# Mutating a nanobody against Killer protein

The starting design is a 121-residue nanobody, and its target is Killer protein.

Target sequence: MAIVSFKHKGLKLFYTTGSTKAIRPDHVKKLRVILTALTSATTPDMLRAPAFKMHPLKGELTGYYSIWVNGNWRVTFRFIGTDVELVDYQDYH

Starting nanobody: QVQLVESGGGLVQAGGSLRLSCAASGFTEPPYYMAWYRQAPGKEREWVAAIYLGLGVTRYADSVKGRFTISRDNAKNTVYLQMNSLKPEDTAVYYCNVRTVTDGGRYEEYWGQGTQVTVSA

Computed backbone of the complex, before any changes:
Amino acid sequence: MAIVSFKHKGLKLFYTTGSTKAIRPDHVKKLRVILTALTSATTPDMLRAPAFKMHPLKGELTGYYSIWVNGNWRVTFRFIGTDVELVDYQDYH
Amino acid sequence: QVQLVESGGGLVQAGGSLRLSCAASGFTEPPYYMAWYRQAPGKEREWVAAIYLGLGVTRYADSVKGRFTISRDNAKNTVYLQMNSLKPEDTAVYYCNVRTVTDGGRYEEYWGQGTQVTVSA
């Protein structure tokens, strides 16, 4: 159970150092909660908190999951064994 | 060169306390994760507690929650495990584990040599 990689450099910086330079200020609290949950999760079922609105993605992102941040913003990721990889943070327009 | 030096293990009676230390040095990239694992004879290594330095949170395995406290001395880059109300089931070699970020987006992982904790009935 670990986050083993990030696609988003700013989110990686937040996770590793606490720096919010590349994170929207109004997302910091929610992203801390999301990352705390991701770093401990071994299965998707452990991420079914109602506030996360988690769901699997389809198409080119089949195998990935989405967690709601705020507005159109999402955190996306997938499992590799019991670890989480390719964590991304993006505006879904 | 990265060095992790554990200390503070020993023999203690059940109900007693020990404090483990892990002094970490030689990192070219700052650590973001410092943790304790343990391995009892004939068992697999199990996670005990962690500090996520960027997130500013601590986490504990259910088996030690309420009895063990992980903490860090920022000035000395040292992590501690305060172990209270020790049980014979806590008998194990305790390992310090540290993760640093790499340029490639993956992490590097480092392990100490371990310190023995023995809890007698």

Numbering runs sequentially along each chain. The nanobody's CDR1 and CDR2 loops sit against a helical face: Tyr32 rests on target Tyr15 and Thr16, Tyr52 on target Thr39, and Leu55 on target Tyr15 and Leu35, while Arg59 hydrogen-bonds to target Thr36 and Ser40. In CDR3, Val101 and Thr102 meet target Lys12. Nanobody Tyr107 and framework Trp47 touch the target's N-terminal loop at Val4 and Met1, respectively.

All structures and binding effects here are computer predictions, not laboratory measurements. Each mutant is compared with the parent sequence, the best nanobody so far.

## Leu55Ile and Arg106Gln

What happens when Leu55Ile is paired with Arg106Gln?

The mutant is expected to be a weaker binder, and its placement is uncertain. Besides its hydrophobic contacts, Leu55 makes a backbone hydrogen bond to target Arg32, while CDR3's Arg106 only grazes target Val4 and Glu85. Altered branching or lost charge could be responsible.

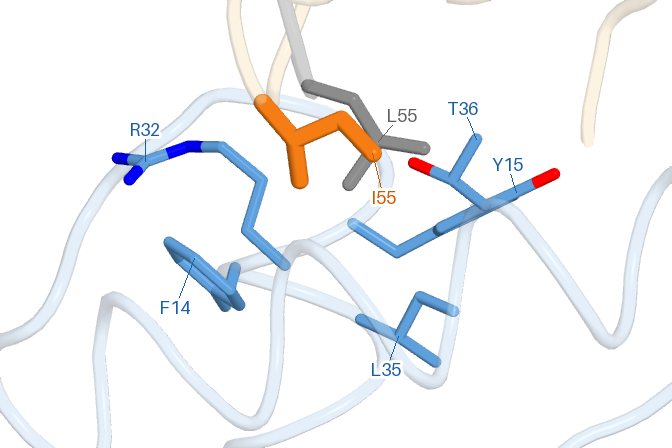
Leu55Ile near target Tyr15, Arg32 and Leu35, with the old side chain gray, the new one orange and target residues blue. Dashes in these pictures mark polar contacts in a single prediction; the text follows the consensus of the predictions, so the two can differ.

## Tyr107Glu

How does Tyr107Glu fare alone?

Computed binding goes down sharply, leaving no reliable pose. Tyr107 lies against target Val4, and a carboxylate is probably a poor partner for that nonpolar side chain.

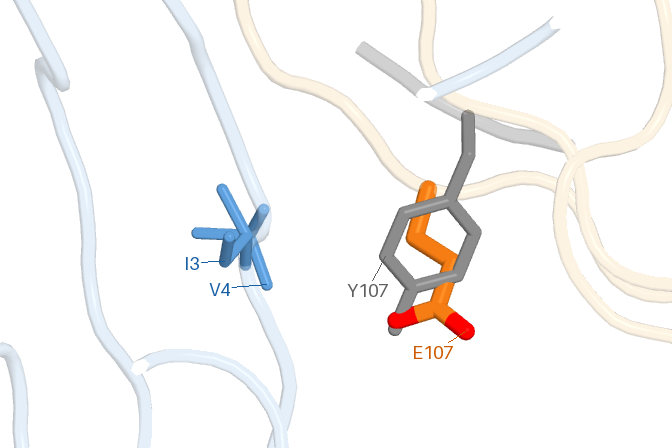
Tyr107Glu beside target Ile3 and Val4.

## Tyr32Phe and Leu55Arg

What do Tyr32Phe and Leu55Arg do together?

They come out far behind in the prediction, with no dependable placement. Phenylalanine keeps the ring that covers target Tyr15 and Thr16 but lacks the hydroxyl. Arginine brings positive charge near target Leu35 and Arg32, a plausible mismatch, though neither mutation is isolated.

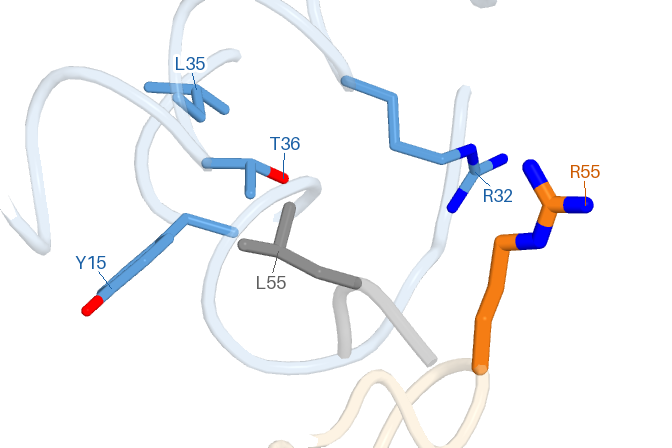
Leu55Arg, overlaid on the parent's pose, near target Tyr15, Arg32 and Leu35.

## Gly54Leu and Arg106Asp

What follows from Gly54Leu with Arg106Asp?

A much weaker binder is expected, and its pose is unresolved. Gly54 in CDR2 skims the target from Phe14 to Gly18, where a leucine may not fit. Aspartate also reverses the charge near target Glu85 and could repel it.

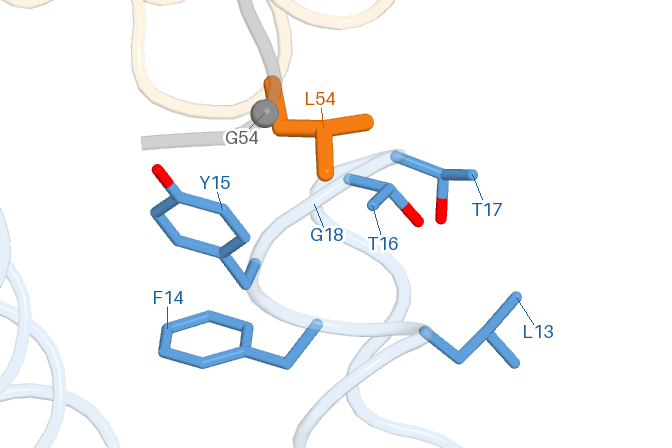
Gly54Leu, overlaid on the parent's pose, alongside target Leu13 through Gly18.

## Gly54Ile and Arg106Ile

How do Gly54Ile and Arg106Ile compare with the parent sequence?

Computed binding goes down, with no trustworthy pose. Isoleucine adds bulk where Gly54 passes close to the target and removes the positive charge near target Glu85. Either could matter.

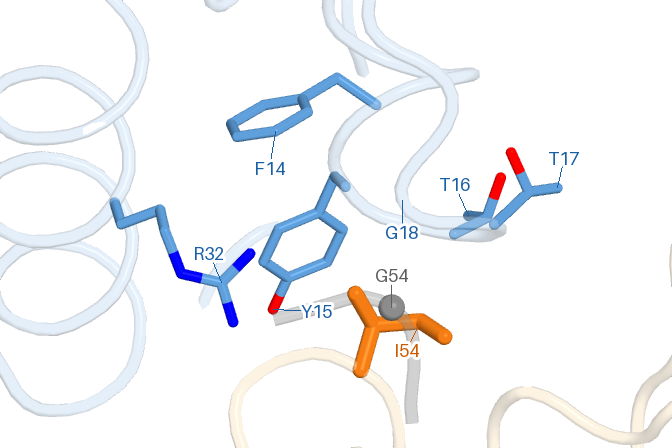
Gly54Ile alongside target Phe14 through Gly18 and Arg32.

## Tyr52Glu and Val101Ile

What is the effect of Tyr52Glu plus Val101Ile?

This mutant comes out ahead in the prediction and becomes the parent sequence. Glu52 keeps the contact with target Thr39 and adds a hydrogen bond to it. Ile101 stays on target Lys12 but leaves Thr16. Nanobody Asp103 gains a backbone hydrogen bond to target Lys12, while Leu55 loses its bond to target Arg32. The credit cannot be divided between the mutations.

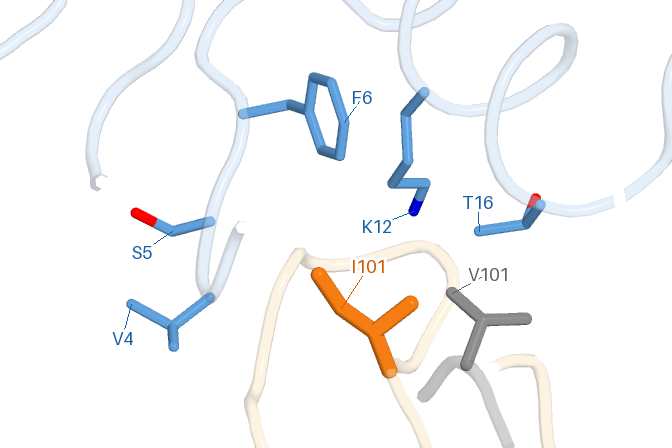
Val101Ile near target Phe6, Lys12 and Thr16.

## Glu52Arg and Tyr107Val

Where do Glu52Arg and Tyr107Val leave the design?

It falls far behind in the prediction and has no clear pose. Arginine replaces the hydrogen-bond acceptor at target Thr39 with a longer, positive group, and valine offers target Val4 less surface than tyrosine does.

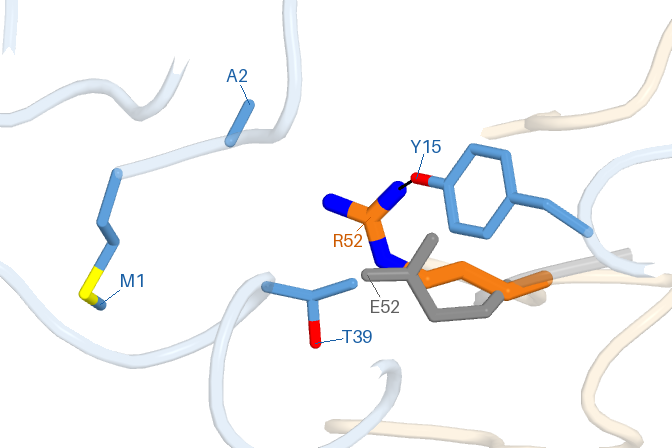
Glu52Arg near target Met1, Tyr15 and Thr39.

## Tyr107Asn

What does Tyr107Asn do by itself?

Computed binding drops steeply, and the nanobody cannot be placed reliably. A small amide replaces the ring against target Val4, which suggests that this parent sequence depends on the ring's contact.

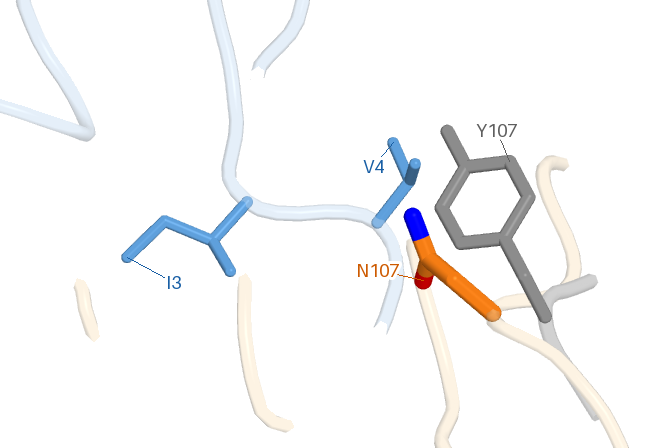
Tyr107Asn, overlaid on the parent's pose, beside target Ile3 and Val4.

## Glu52Tyr and Tyr107Asn

And if Glu52Tyr accompanies Tyr107Asn?

Computed binding is about level with the parent sequence, which stays. Tyr52 touches target Thr39 without the hydrogen bond, and Asn107 contacts target Val4. Nanobody Ile101 gains target Phe6 and Tyr15, and Val57 gains target Thr36, but Trp47 leaves target Met1 and Asp103 loses its bond to target Lys12. Only position 52 differs from the previous mutant, so alongside Asn107 the prediction much prefers tyrosine to glutamate.

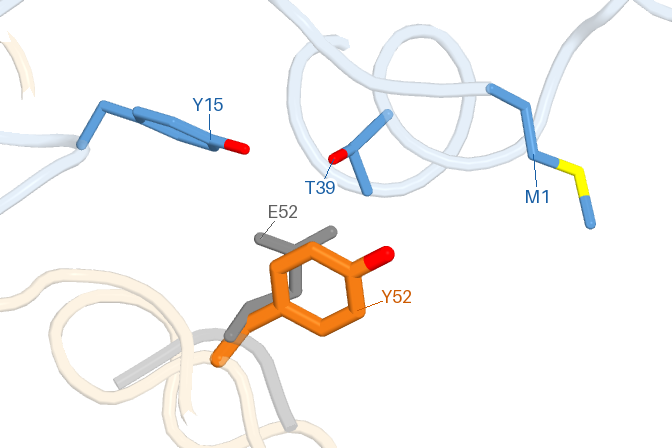
Glu52Tyr near target Met1, Tyr15 and Thr39.

## Glu52Gln and Tyr107Thr

What comes of Glu52Gln with Tyr107Thr?

The pair is expected to be a far weaker binder, with no settled pose. Glutamine could in principle still hydrogen-bond to target Thr39, while threonine removes the ring from target Val4. As with Tyr107Asn, that loss may be costly while position 52 is strongly polar.

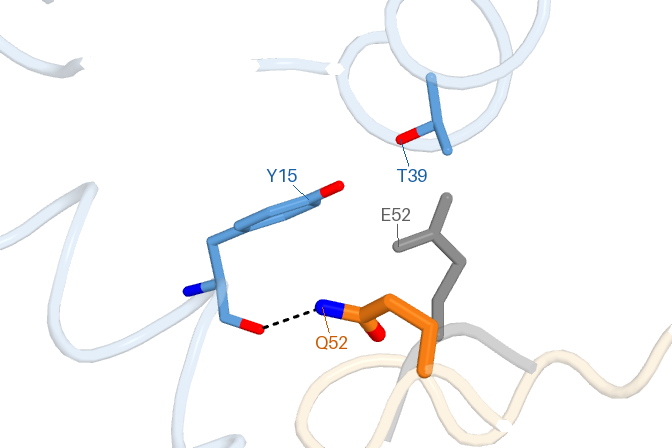
Glu52Gln near target Tyr15 and Thr39.

## Val57Ala and Arg59Asp

How does the prediction respond to Val57Ala and Arg59Asp?

Computed binding goes down heavily, and the pose becomes uncertain. In this parent sequence, Val57 only brushes target Thr36, and Arg59 lightly touches target Thr36, Thr39 and Ser40. Both side chains shorten and one reverses charge, but such faint contacts do not explain so large a drop.

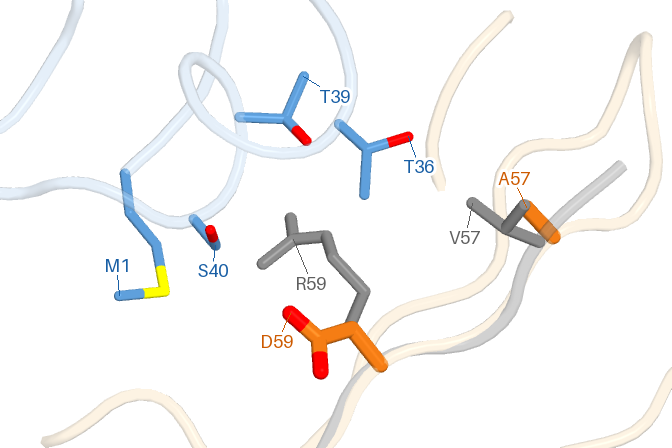
Arg59Asp and Val57Ala, overlaid on the parent's pose, near target Thr36, Thr39 and Ser40.

## Tyr32Val and Arg59Asn

What about Tyr32Val with Arg59Asn?

This mutant finishes far behind in the prediction, without a credible placement. Valine removes the aromatic surface against target Tyr15 and Thr16, and asparagine has less reach toward target Ser40. Both may contribute.

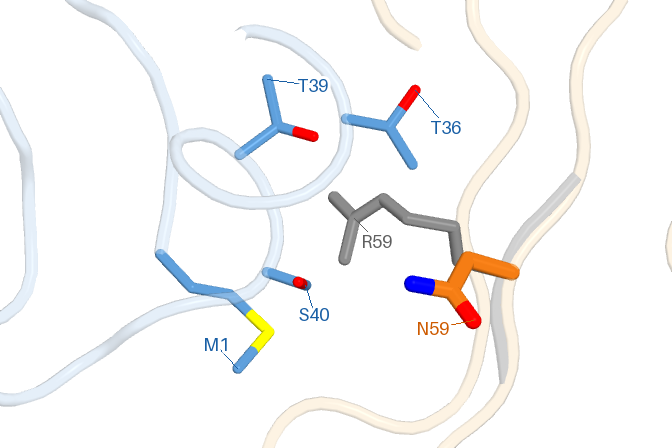
Arg59Asn, overlaid on the parent's pose, near target Thr36, Thr39 and Ser40.

## Glu52Leu

What does Glu52Leu change on its own?

It is expected to be a much stronger binder and becomes the parent sequence. Leu52 rests on target Thr39 without a hydrogen bond, and nanobody Leu55 regains its backbone bond to target Arg32. Covering a charged group costs it contact with water, so a nonpolar side chain probably suits this spot better.

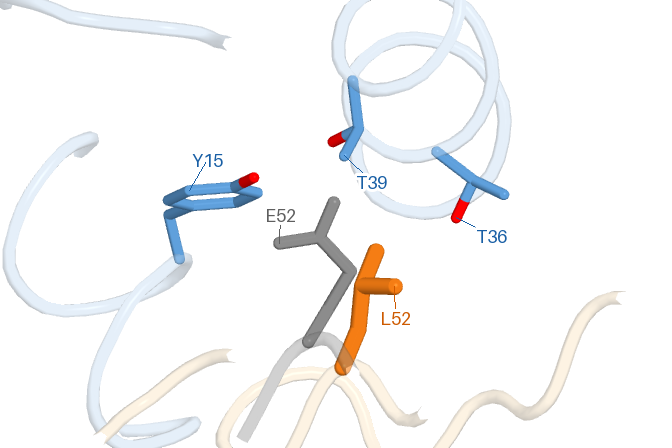
Glu52Leu near target Tyr15, Thr36 and Thr39.

## Arg59Phe and Tyr107Val

How do Arg59Phe and Tyr107Val perform?

They come out behind in the prediction. Phe59 extends arginine's contact with target Thr36 to Thr39 and Ser40, and Val107 still meets target Val4. Nanobody Tyr32 gains a hydrogen bond to target Ile3's backbone, and Leu52 reaches target Tyr15. However, Tyr33 leaves target Thr39, Gly54 loses a backbone bond to target Gly18, and Leu55 no longer rests on target Arg32. These mixed changes single out no cause.

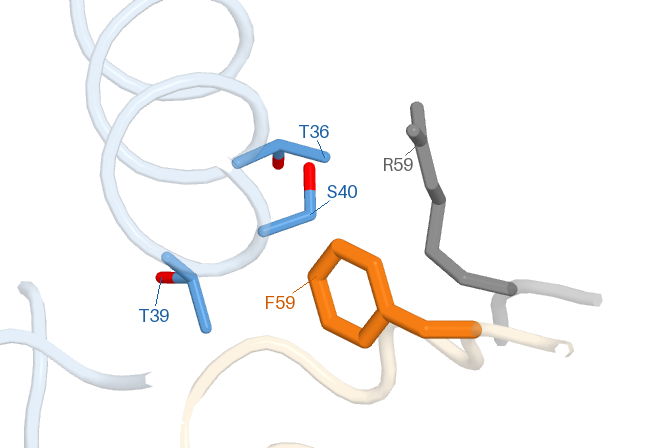
Arg59Phe near target Thr36, Thr39 and Ser40.

## Leu52Ala and Tyr107Ser

What results from Leu52Ala with Tyr107Ser?

Computed binding goes up, and both mutations enter the parent sequence. Ala52 contacts target Tyr15 instead of Thr39. Ser107 stays on target Val4 and adds a backbone-to-backbone hydrogen bond with it. Nanobody Tyr32 bonds to target Ile3's backbone, while Tyr33 bonds to target Met1's backbone and touches target Ala2.

The same Tyr33, Gly54 and Leu55 contacts disappear as in the previous mutant, so those losses alone do not decide the outcome. The smaller side chains may together allow a closer fit to the target's N-terminal loop.

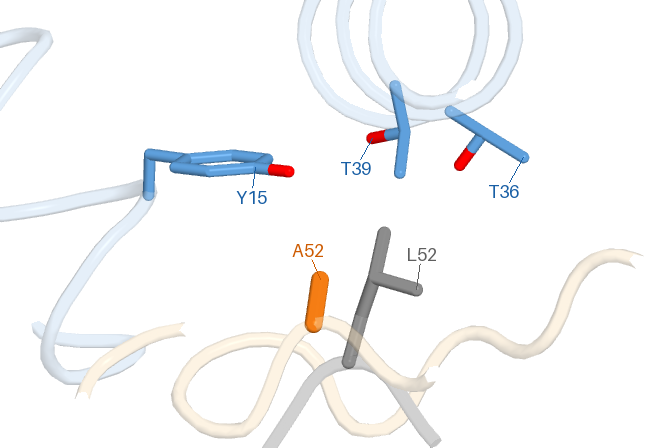
Leu52Ala near target Tyr15, Thr36 and Thr39.

## Ala52Glu and Leu55Gly

What happens with Ala52Glu and Leu55Gly?

A far weaker binder is expected, with no convincing pose. Glutamate puts charge where Ala52 meets target Tyr15, and glycine removes the side chain covering target Phe14, Tyr15 and Leu35. Both plausibly disrupt hydrophobic contact.

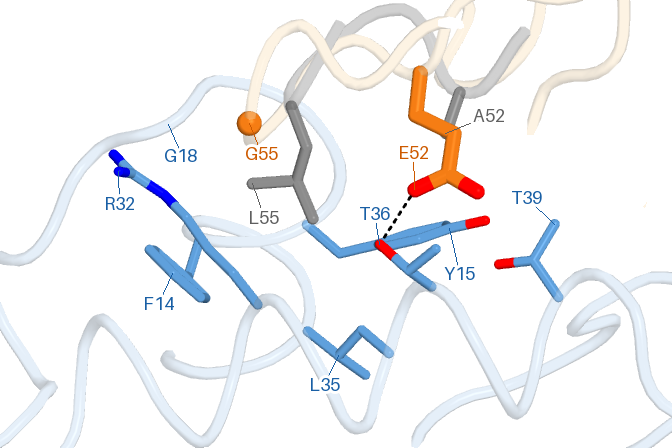
Leu55Gly and Ala52Glu near target Phe14, Tyr15, Leu35 and Thr39.

## Leu55Met and Arg59Tyr

How does Leu55Met fare with Arg59Tyr?

The mutant comes out behind in the prediction and is not kept. Met55 touches target Tyr15, Arg32 and Leu35 but loses target Phe14 and the backbone bond to Arg32. Tyr59 trades arginine's hydrogen bond to target Ser40 for one to Thr36's backbone. Nanobody Asp103 gains a backbone bond to target Lys12, but framework Tyr37 loses its bond to target Met1 and Trp47 leaves target Ser40. The losses may outweigh the gains.

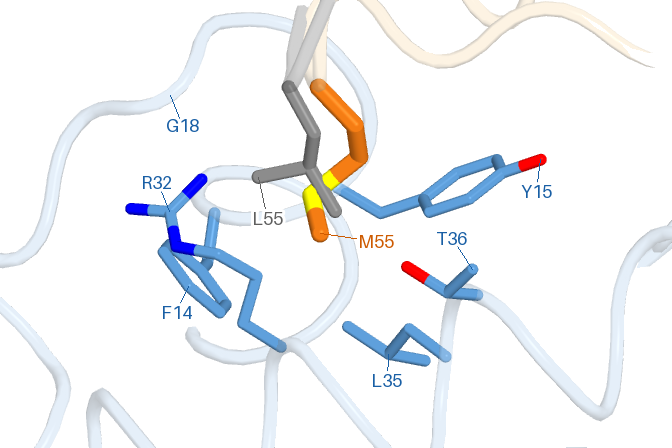
Leu55Met near target Phe14, Tyr15, Arg32 and Leu35.

## The resulting design

The best design carries Tyr52Ala, Val101Ile and Tyr107Ser. It comes out far ahead of the start in the prediction, with a confidently modelled interface.

Final nanobody: QVQLVESGGGLVQAGGSLRLSCAASGFTEPPYYMAWYRQAPGKEREWVAAIALGLGVTRYADSVKGRFTISRDNAKNTVYLQMNSLKPEDTAVYYCNVRTITDGGRSEEYWGQGTQVTVSA

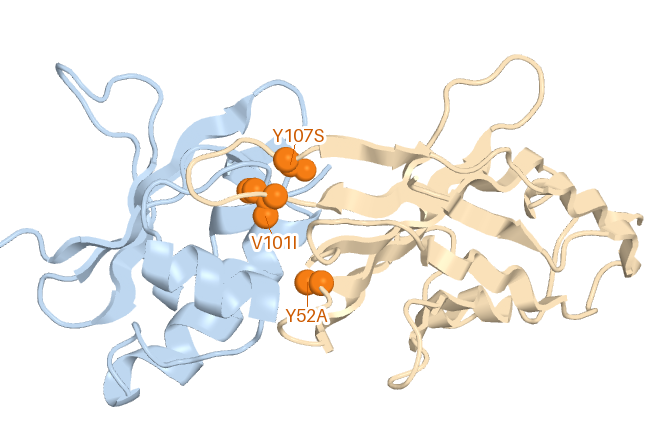
The whole final complex, with the target pale blue, the nanobody pale orange and side chains that differ from the start as orange spheres.

## What this target wants

On the helical face, the predictions favor nanobody Leu55 against target Phe14, Tyr15 and Leu35, Tyr32 over target Tyr15 and Thr16, Gly54 at the close approach, and a long Arg59 reaching target Ser40. These were only mutated in pairs, so their individual importance is inferred. Position 52 does best with a nonpolar side chain: leucine, or alanine together with Ser107.

At the target's N-terminal loop, the favored design bonds to the backbone through Tyr32, Tyr33, Tyr37 and Ser107. In CDR3, Ile101 and Thr102 hold target Lys12, while Asp103 and Arg106 form salt bridges with target Lys12 and Glu85, respectively.

The predictions discourage charge at nanobody position 52, glutamate at 107 and, more tentatively, bulk at 54 or replacing Leu55, Arg59 or Arg106. They favor shrinking Tyr107 only in context, with position 52 appearing to influence whether the ring can be spared.